# Nanobody mutations against a PqqD family protein

The target was a PqqD family protein from a Betaproteobacteria bacterium.

Target sequence: MENEVARGFPEFHTAGFGGPVTIPVKRLDGLILRKVQQDLLLLDTESHQIHQLNETASFIWDNWEQVPDPVEIARLLAQKFDVEEQVVLNDVSAMVGRLRELKLLVV

Starting nanobody, numbered sequentially along the chain: DVQLQASGGGSVQAGGSLRLSCVASQNISRFNGTGWYRQVPGSQRERVALIVDDVTVYAGSVEGRFTISRDNAKNSIYLQMNNLKPEDSAVYYCRAYNGRPYWGQGTQVTVSS

Modelled complex:
């Protein structure tokens, strides 16, 4: 899945990954948040699961409201850590997909 | 609670420059996102420029023309707007974010051709 996203960067602006684009938003209800070192721990009271977001996923979560775009998130991370944007974008795209699967980012 | 006061708007001819300022009532270093949005009547507010975790993000339509900066000592956020175009005319709002948004009052920017 992640490989299909890499082509055509940086022309990815607000266009979604595949098909019609609906920008997901952070789910705000049913979550209790705790910070543990560099990670964010989310207690999901609806699914009765505990999610531990690593540093990259935590960064996505913390900044998604302001920057709801995987390409722009990847630019932020790439600049912060002085690494290639395309490498980071692959990781960010995978993490956004995982957050959607967990219903932490919802449409 | 934090209060944000934006200023520096006005009227200018196309190609001109303006500098917006936004002063916060509390220490702006406590916010992980600060910046500027703008709104044209009948449209939603759109992001113009943000500083997020010390990294800048610009809307494509303003990149290369606008520069955002922050002065933590003065609790202030600035937007230097160069080479202004009529389509930059809008009410500009500063915003600070730390898990919830805090909005300033708008300052009008009008660019005439």
């Amino acid at each position: 899945m992640e490989n299909e996203v890499a082509r055509g960067f940086p022309e990815f602006h607000t266009a979604g990954f595949g098909g019609p684009v609906t920008i997901p938003v952070k789910r705000l209800d049913g979550l209790i948040l705790r910070k543990v070192q560099q990670d964010l721990l989310l207690l999901d009271t609806e699914s009765h699961q505990i999610h531990q977001l690593n540093e990259t996923a935590s960064f996505i979560w913390d900044n998604w409201e302001q920057v709801p775009d995987p390409v722009e998130i990847a630019r932020l991370l790439a600049q912060k850590f002085d690494v290639e944007e395309q490498v980071v974008l692959n990781d960010v795209s995978a993490m956004v997909g995982r957050l959607r699967e967990l219903k932490l980012l919802v449409v | 609670d934090v209060q944000l006061q934006a200023s520096g708007g006005g009227s200018v001819q196309a190609g001109g420059s303006l500098r917006l300022s936004c002063v916060a009532s509390q220490n702006i270093s406590r916010f992980n996102g600060t910046g500027w949005y703008r709104q044209v009547p009948g449209s939603q507010r759109e992001r113009v420029a943000l500083i997020v975790d010390d990294v800048t993000v610009y809307a494509g339509s303003v990149e290369g023309r606008f520069t955002i900066s922050r002065d933590n000592a003065k609790n202030s956020i600035y937007l230097q707007m160069n080479n202004l175009k009529p389509e930059d005319s809008a009410v500009y709002y500063c915003r600070a974010y730390n898990g919830r948004p805090y909005w300033g009052q708008g300052t009008q920017v009008t660019v005439s051709s």

All structures and effects on binding described here came from computation, not experiment.

## Trial 1: Val57Leu

Val57, in the nanobody's CDR2, had no assignable contacts because the starting design could not be placed reliably on the target. For Val57Leu, the model expected binding to rise sharply, and the variant became the baseline.

Leu57 packed against the target's loop residue Val67 and helical residues Glu72, Arg75 and Leu76. It probably suited a greasy patch formed by Val67, Leu76 and the hydrocarbon stems of the charged side chains, which the shorter valine may have filled poorly.

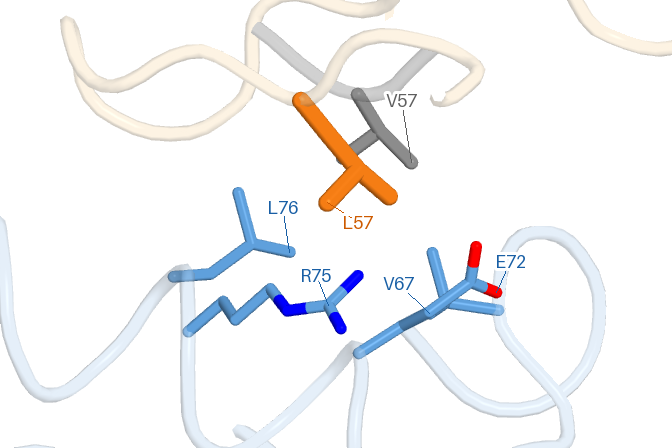
Val57Leu beside target Val67, Glu72, Arg75 and Leu76, with the old side chain gray, the new one orange and target residues blue. Dashes in these pictures mark polar contacts in a single prediction; the text counts only contacts that most of the models share.

## Trial 2: Asn32Ile/Thr34Met/Val55Ser/Leu57Ile

In CDR1, Asn32 grazed target Asp62, Asn63 and Gln66, and Thr34 grazed Gln66. In CDR2, Val55 rested on target Leu76, Gln79 and Lys80, while Leu57 filled the Val67 patch. According to the structural model, the four mutations greatly decreased binding, so the baseline stood.

No dependable binding mode remained, and the loss could not be assigned to any one mutation.

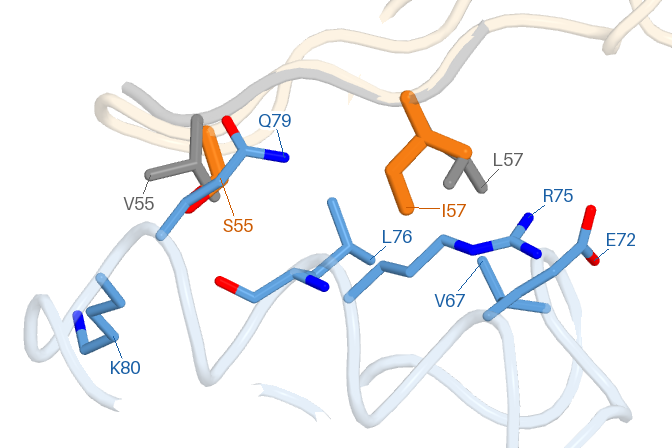
Leu57Ile and Val55Ser, overlaid on the earlier pose, with target Val67, Glu72, Arg75, Leu76, Gln79 and Lys80.

## Trial 3: Asn32Ile

The nanobody's Asn32 lay at the edge of a polar stretch of target helix, brushing Asp62, Asn63 and Gln66. Predicted binding under Asn32Ile was severely impaired, and the mutation was not kept.

Ile32 brushed the same residues, while Leu57 lost its packing on target Arg75. These small changes did not explain so large a drop.

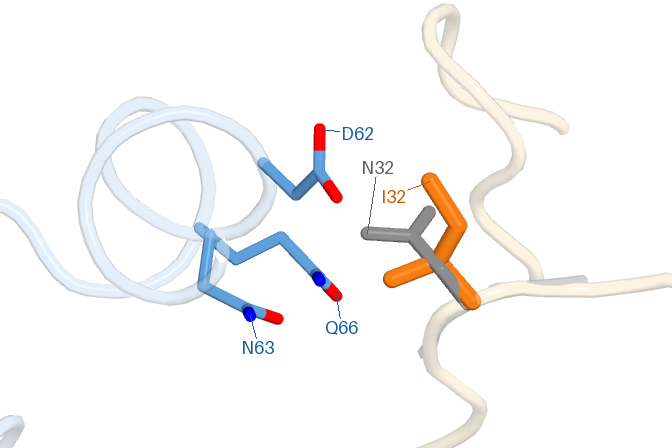
Asn32Ile beside target Asp62, Asn63 and Gln66.

## Trial 4: Leu50Ser

Leu50, in CDR2, packed against target Gln66. The binder with Leu50Ser was predicted to be a much weaker hit than the baseline and was dropped.

It had no reliable placement on the target. Serine is small and polar, so it may have removed a surface that supported Gln66 or the neighbouring nanobody side chains.

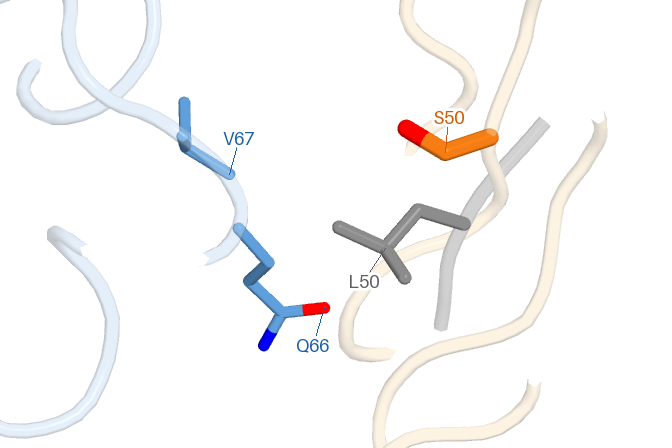
Leu50Ser beside target Gln66 and Val67.

## Trial 5: Gly33Pro

Gly33, in CDR1, made only glancing contact with target Gln66. For Gly33Pro, the model expected binding to fall, and glycine was retained.

Pro33 packed on Gln66, and the nanobody's Val52 reached target Leu76. However, Leu50 left Gln66, Leu57 left Arg75, and Arg95 in CDR3 lost its salt bridge to target Glu65. The rigid, nonpolar ring may have displaced neighbouring contacts without offering a hydrogen bond in return.

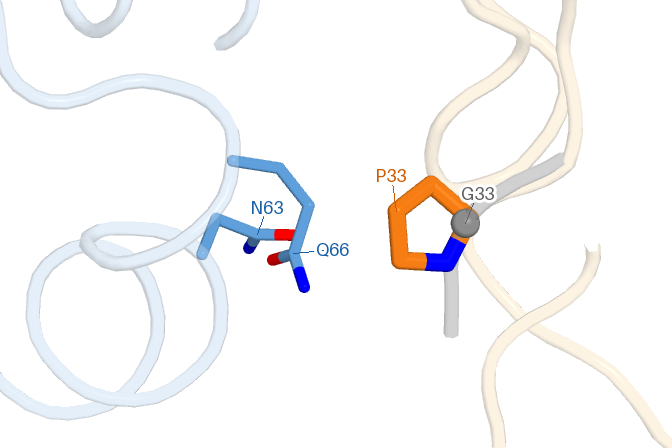
Gly33Pro beside target Asn63 and Gln66.

## Trial 6: Arg30Ser/Gly33Asn/Val55Ala/Tyr97Asn

Arg30, in CDR1, had no lasting target contact, and Gly33 skimmed Gln66. Val55 packed on target Leu76, Gln79 and Lys80, and Tyr97 in CDR3 on Glu65 and Gln66. According to the structural model, this set left binding essentially unaffected, and the baseline was kept.

Ser30 made no steady contact either, while Asn33 formed a hydrogen bond to target Asn63. Ala55 kept Leu76 and Gln79, but Asn97 only grazed Asp62. Leu50's packing on Gln66 and Arg95's salt bridge to Glu65 both disappeared. Gains and losses may have cancelled.

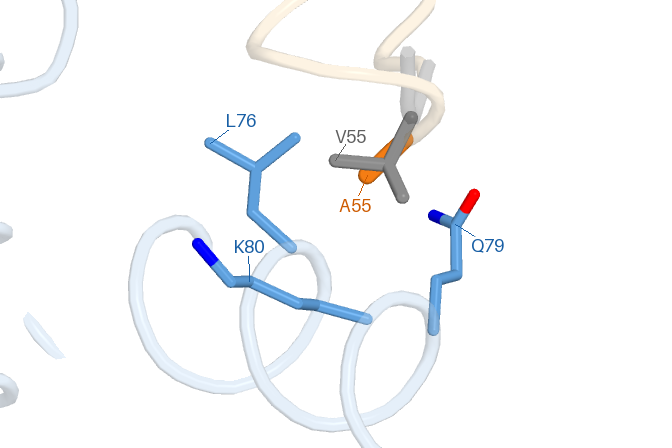
Val55Ala beside target Leu76, Gln79 and Lys80.

## Trial 7: Asp53Arg

Asp53, in CDR2, formed a salt bridge with target Lys80. Modelled binding under Asp53Arg was badly impaired, so aspartate stayed.

The variant could not be positioned with confidence. The likely reason was that a bulky positive side chain replaced an attraction to Lys80 with repulsion.

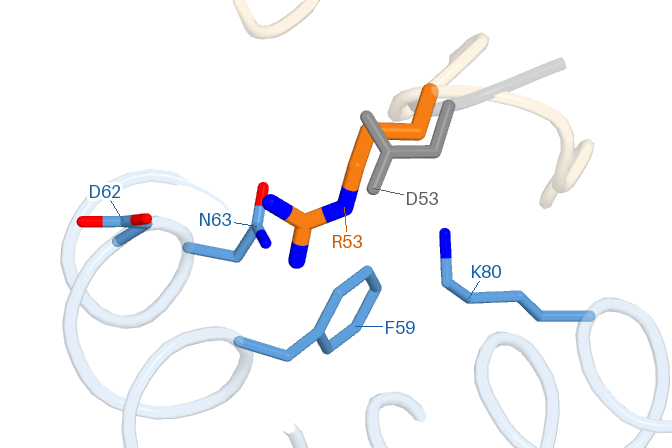
Asp53Arg, overlaid on the earlier pose, with target Phe59, Asp62, Asn63 and Lys80.

## Trial 8: Asn32Ile/Gly33Ala/Leu57Met/Arg95Gln

The nanobody's Asn32 and Gly33 lightly touched the target helix around Gln66, Leu57 occupied the Val67 patch, and Arg95 paired with Glu65. The binder with these mutations was a far weaker predicted hit than the baseline and was set aside.

No credible pose emerged. Asn32Ile alone had already been very costly on this baseline, so the result said little about the other mutations.

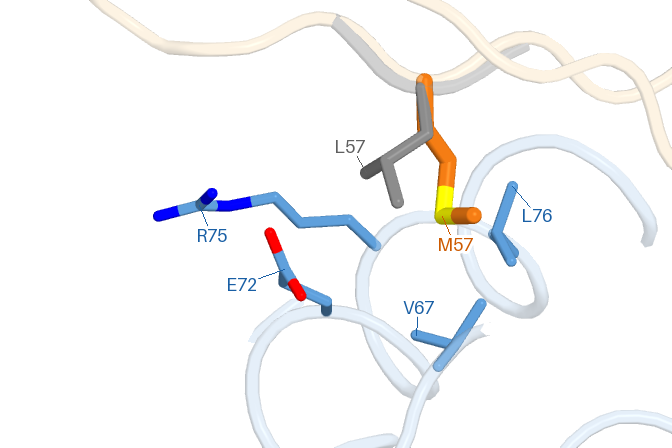
Leu57Met, overlaid on the earlier pose, with target Val67, Glu72, Arg75 and Leu76.

## Trial 9: Gly33Ala/Thr56Ser/Leu57Asp/Arg95Val

In CDR2, Thr56 made a backbone hydrogen bond to target Gln79, and Leu57 sat in the Val67 patch. Gly33 skimmed target Gln66, and Arg95 paired with Glu65. For this combination, the model expected binding to fall steeply, leaving the baseline in place.

The complex became uncertain. Aspartate at 57 was a plausible cause, since it would put a negative charge on a greasy surface near Glu72, but it was not tested alone.

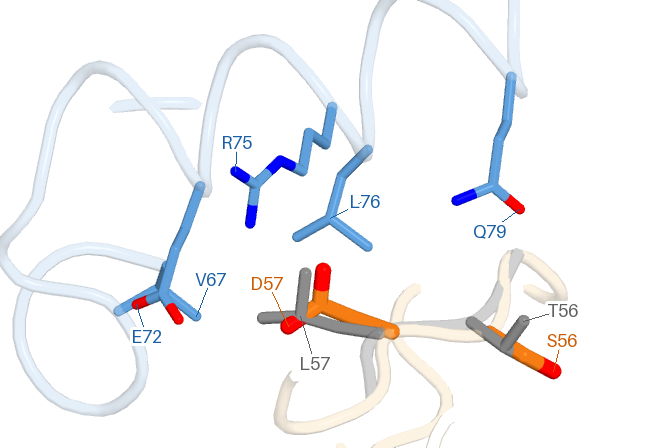
Leu57Asp and Thr56Ser, overlaid on the earlier pose, with target Val67, Glu72, Arg75, Leu76 and Gln79.

## Trial 10: Val55Ala

The nanobody's Val55 lay against Leu76, Gln79 and Lys80 on a target helix. According to the structural model, Val55Ala increased binding, and it joined Val57Leu in the baseline.

Ala55 still packed on Leu76 and Gln79 but gave up Lys80, and the nanobody's Val52 gained packing on Leu76. The smaller side chain may have let CDR2 settle more comfortably against the helix.

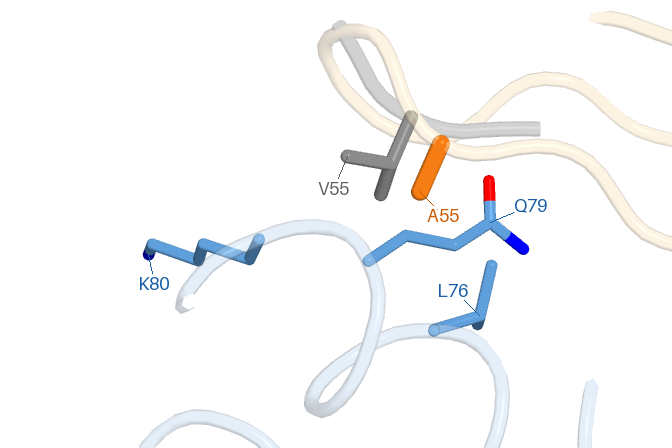
Val55Ala beside target Leu76, Gln79 and Lys80.

## Trial 11: Asn32Ile

In the updated baseline, Asn32 formed a hydrogen bond to target Asn63. Binding under Asn32Ile was predicted to be preserved, and the baseline did not change.

Ile32 packed on target Asp62, and Val52 gained contact with Asn63, perhaps offsetting the lost hydrogen bond. The same mutation had been very harmful in trial 3, so its effect seemed to depend on how position 55 seated the nanobody.

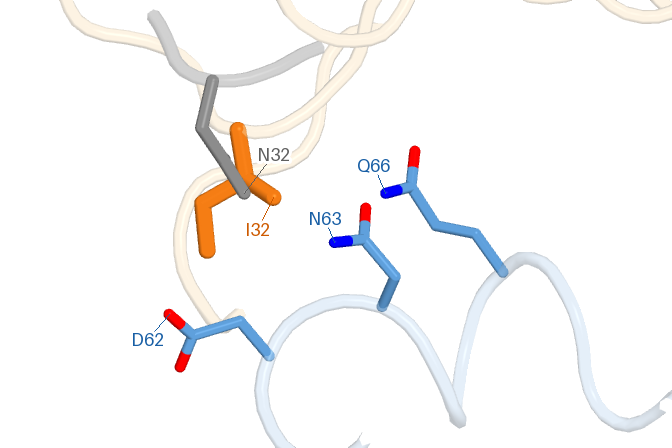
Asn32Ile beside target Asp62, Asn63 and Gln66.

## Trial 12: Asp53Asn/Thr56Ser/Leu57Glu/Tyr97Lys

The nanobody's Asp53 now only brushed target Lys80. Thr56 made its backbone hydrogen bond to Gln79, Leu57 filled the Val67 patch, and Tyr97 lay on Glu65 and Gln66. The binder carrying all four mutations was modelled as a much weaker hit than the baseline and was discarded.

It had no trustworthy pose. As in trial 9, an acid at 57 probably suited the patch poorly, although the accompanying mutations could have contributed.

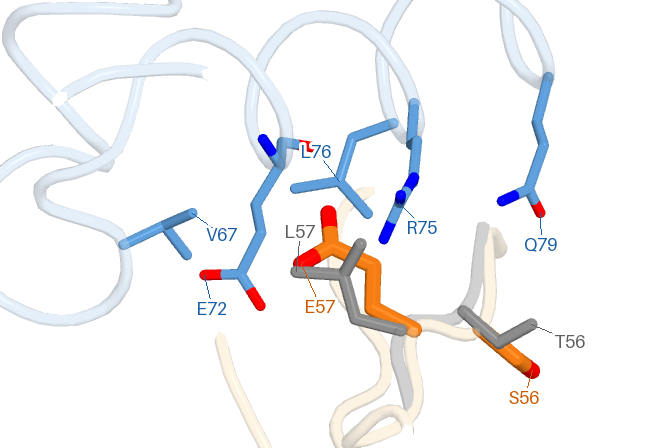
Leu57Glu and Thr56Ser, overlaid on the earlier pose, with target Val67, Glu72, Arg75, Leu76 and Gln79.

## Trial 13: Thr34Met

Thr34, in CDR1, had no persistent contact with the target in this baseline. For Thr34Met, the model expected binding to hold, and the mutation was not adopted.

Met34 just reached target Gln66, while Val52 lost its packing on Leu76. Position 34 appeared too peripheral for a longer side chain to matter much.

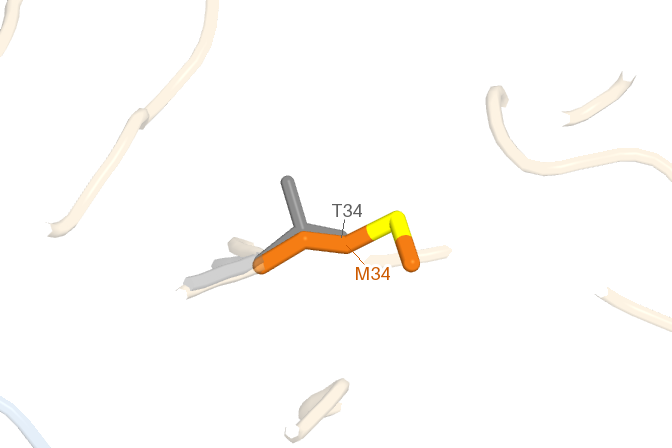
Thr34Met, with the old binder overlaid on the new pose and no target residue near enough to draw.

## Trial 14: Leu57Ile

The nanobody's Leu57 packed on target Val67, Glu72, Arg75 and Leu76. According to the structural model, Leu57Ile left binding about the same, so leucine remained.

Ile57 kept all of these contacts except Arg75, which therefore seemed dispensable. The patch apparently accepted either shape of a leucine-sized hydrocarbon side chain.

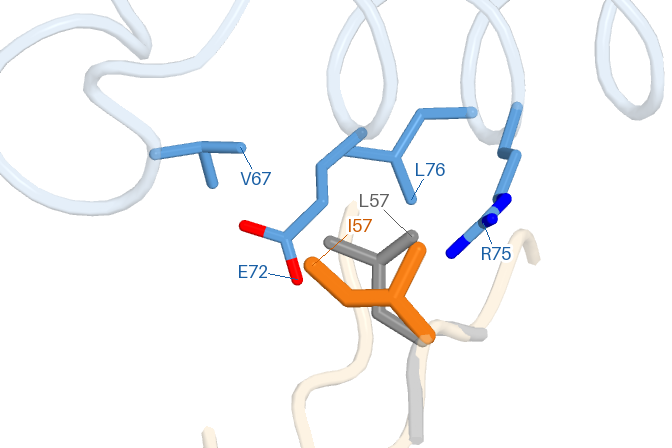
Leu57Ile beside target Val67, Glu72, Arg75 and Leu76.

## Trial 15: Tyr97Arg

Tyr97, in CDR3, rested on target Glu65 and Gln66. Computed binding under Tyr97Arg was preserved, and the baseline kept its tyrosine.

Arg97 formed a salt bridge with Glu65 and a hydrogen bond to the backbone of Asp62, but it also approached the target's positively charged loop residue Lys26. That repulsion and the lost aromatic packing may have balanced the new polar bonds.

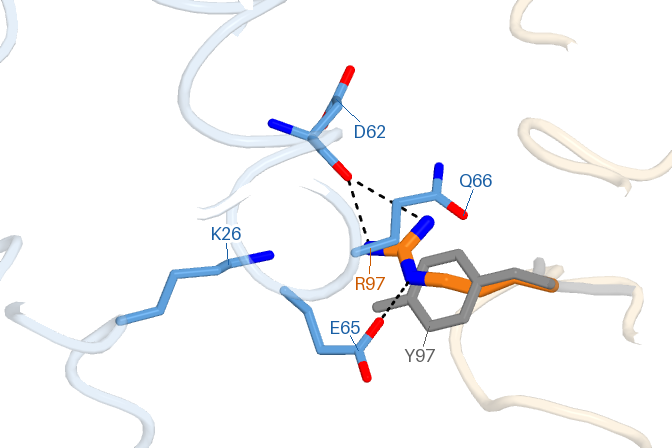
Tyr97Arg beside target Lys26, Asp62, Glu65 and Gln66.

## Trial 16: Gly33Leu

The nanobody's Gly33 lightly touched target Gln66. The binder with Gly33Leu was predicted to be a weaker hit than the baseline and was not kept.

Leu33 packed on Gln66, and Arg95 gained a hydrogen bond to that residue, but target Glu65 lost both the Arg95 salt bridge and the Tyr97 packing. As with proline, a nonpolar side chain seemed to disturb nearby contacts without satisfying the target's amide groups.

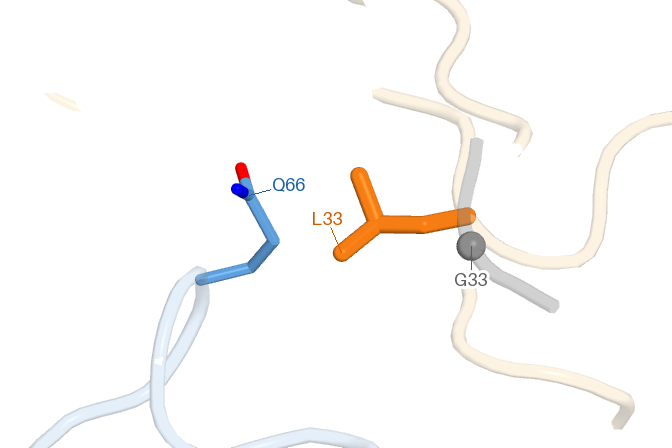
Gly33Leu beside target Gln66.

## Trial 17: Asn32Arg/Gly33Leu/Ala55Thr/Leu57Phe

In CDR1, Asn32 bonded to target Asn63 and Gly33 skimmed Gln66. In CDR2, Ala55 packed on target Leu76 and Gln79, and Leu57 on the Val67 patch. For these mutations together, the model expected binding to fall sharply, and the baseline stood.

No convincing placement survived. Every mutation added bulk at the interface, so crowding was plausible, but only Gly33Leu had been shown to be unfavourable alone.

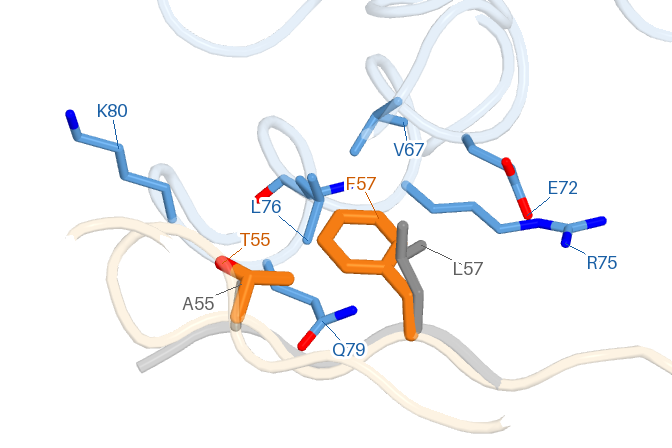
Leu57Phe and Ala55Thr, overlaid on the earlier pose, with target Val67, Glu72, Arg75, Leu76, Gln79 and Lys80.

## Trial 18: Asn32Ile/Gly33Asn/Thr34Met/Pro101Asp

The nanobody's Asn32 bonded to target Asn63, and Gly33 skimmed Gln66. Neither Thr34 nor Pro101, in CDR3, touched the target consistently. According to the structural model, this combination increased binding, and it became the baseline.

Ile32 packed on target Asp62, while Asn33 formed hydrogen bonds to Asn63 and Gln66 and also packed on Gln66. Met34 had no steady contact, and Asp101 grazed Gln66. Arg95 traded its Glu65 salt bridge for packing on Gln66, and Tyr97 gained a hydrogen bond to Glu65.

Asn32Ile and Thr34Met had each been neutral on the preceding baseline. Asn33, whose amide could pair with the target's amides, was a plausible contributor, but neither it nor Asp101 was tested alone.

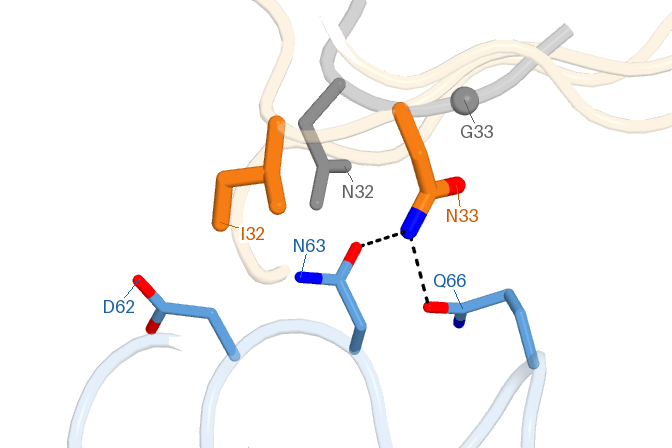
Asn32Ile and Gly33Asn beside target Asp62, Asn63 and Gln66.

## Final design

The best design carried Asn32Ile/Gly33Asn/Thr34Met/Val55Ala/Val57Leu/Pro101Asp. It had a confidently modelled interface and was predicted to bind far better than the starting nanobody.

Final sequence: DVQLQASGGGSVQAGGSLRLSCVASQNISRFINMGWYRQVPGSQRERVALIVDDATLYAGSVEGRFTISRDNAKNSIYLQMNNLKPEDSAVYYCRAYNGRDYWGQGTQVTVSS

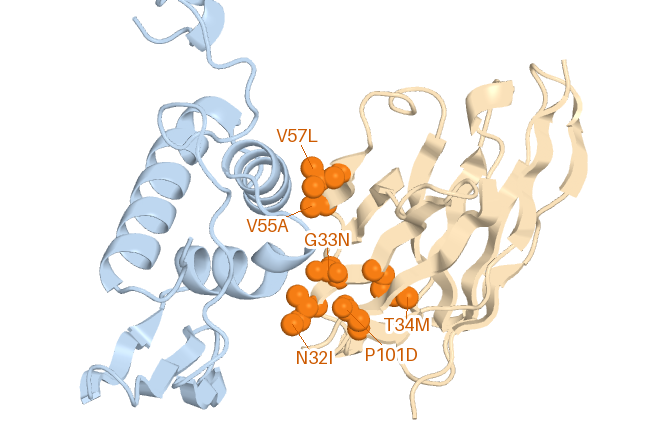
The final complex, with the target pale blue, the nanobody pale orange and side chains that differ from the start as orange spheres.

## What the target wanted from a binder

The predictions favoured a leucine-sized aliphatic side chain at nanobody position 57, against target Val67, Glu72 and Leu76. Leucine and isoleucine both served, and alanine was preferred to valine at nearby position 55. Around them, Val52 packed on target Phe59 and Leu76, and Thr56 made a backbone hydrogen bond to Gln79. Framework Arg47, never varied, formed a salt bridge with target Glu72 and a hydrogen bond to the Gln66 backbone.

On the polar stretch from target Asp62 to Gln66, the best-ranked arrangement combined hydrogen bonds with packing, through Asn33 and Tyr97, with Ile32 and Arg95 adding contact. Arginine was tolerated at 97, and the salt bridge from Arg95 to Glu65 was not essential.

The predictions argued against proline or leucine at 33, serine at 50, and arginine at 53 near target Lys80. Acids at 57 also looked unfavourable, though only in combinations. Isoleucine at 32 was best avoided with valine at 55, but was acceptable once alanine was there.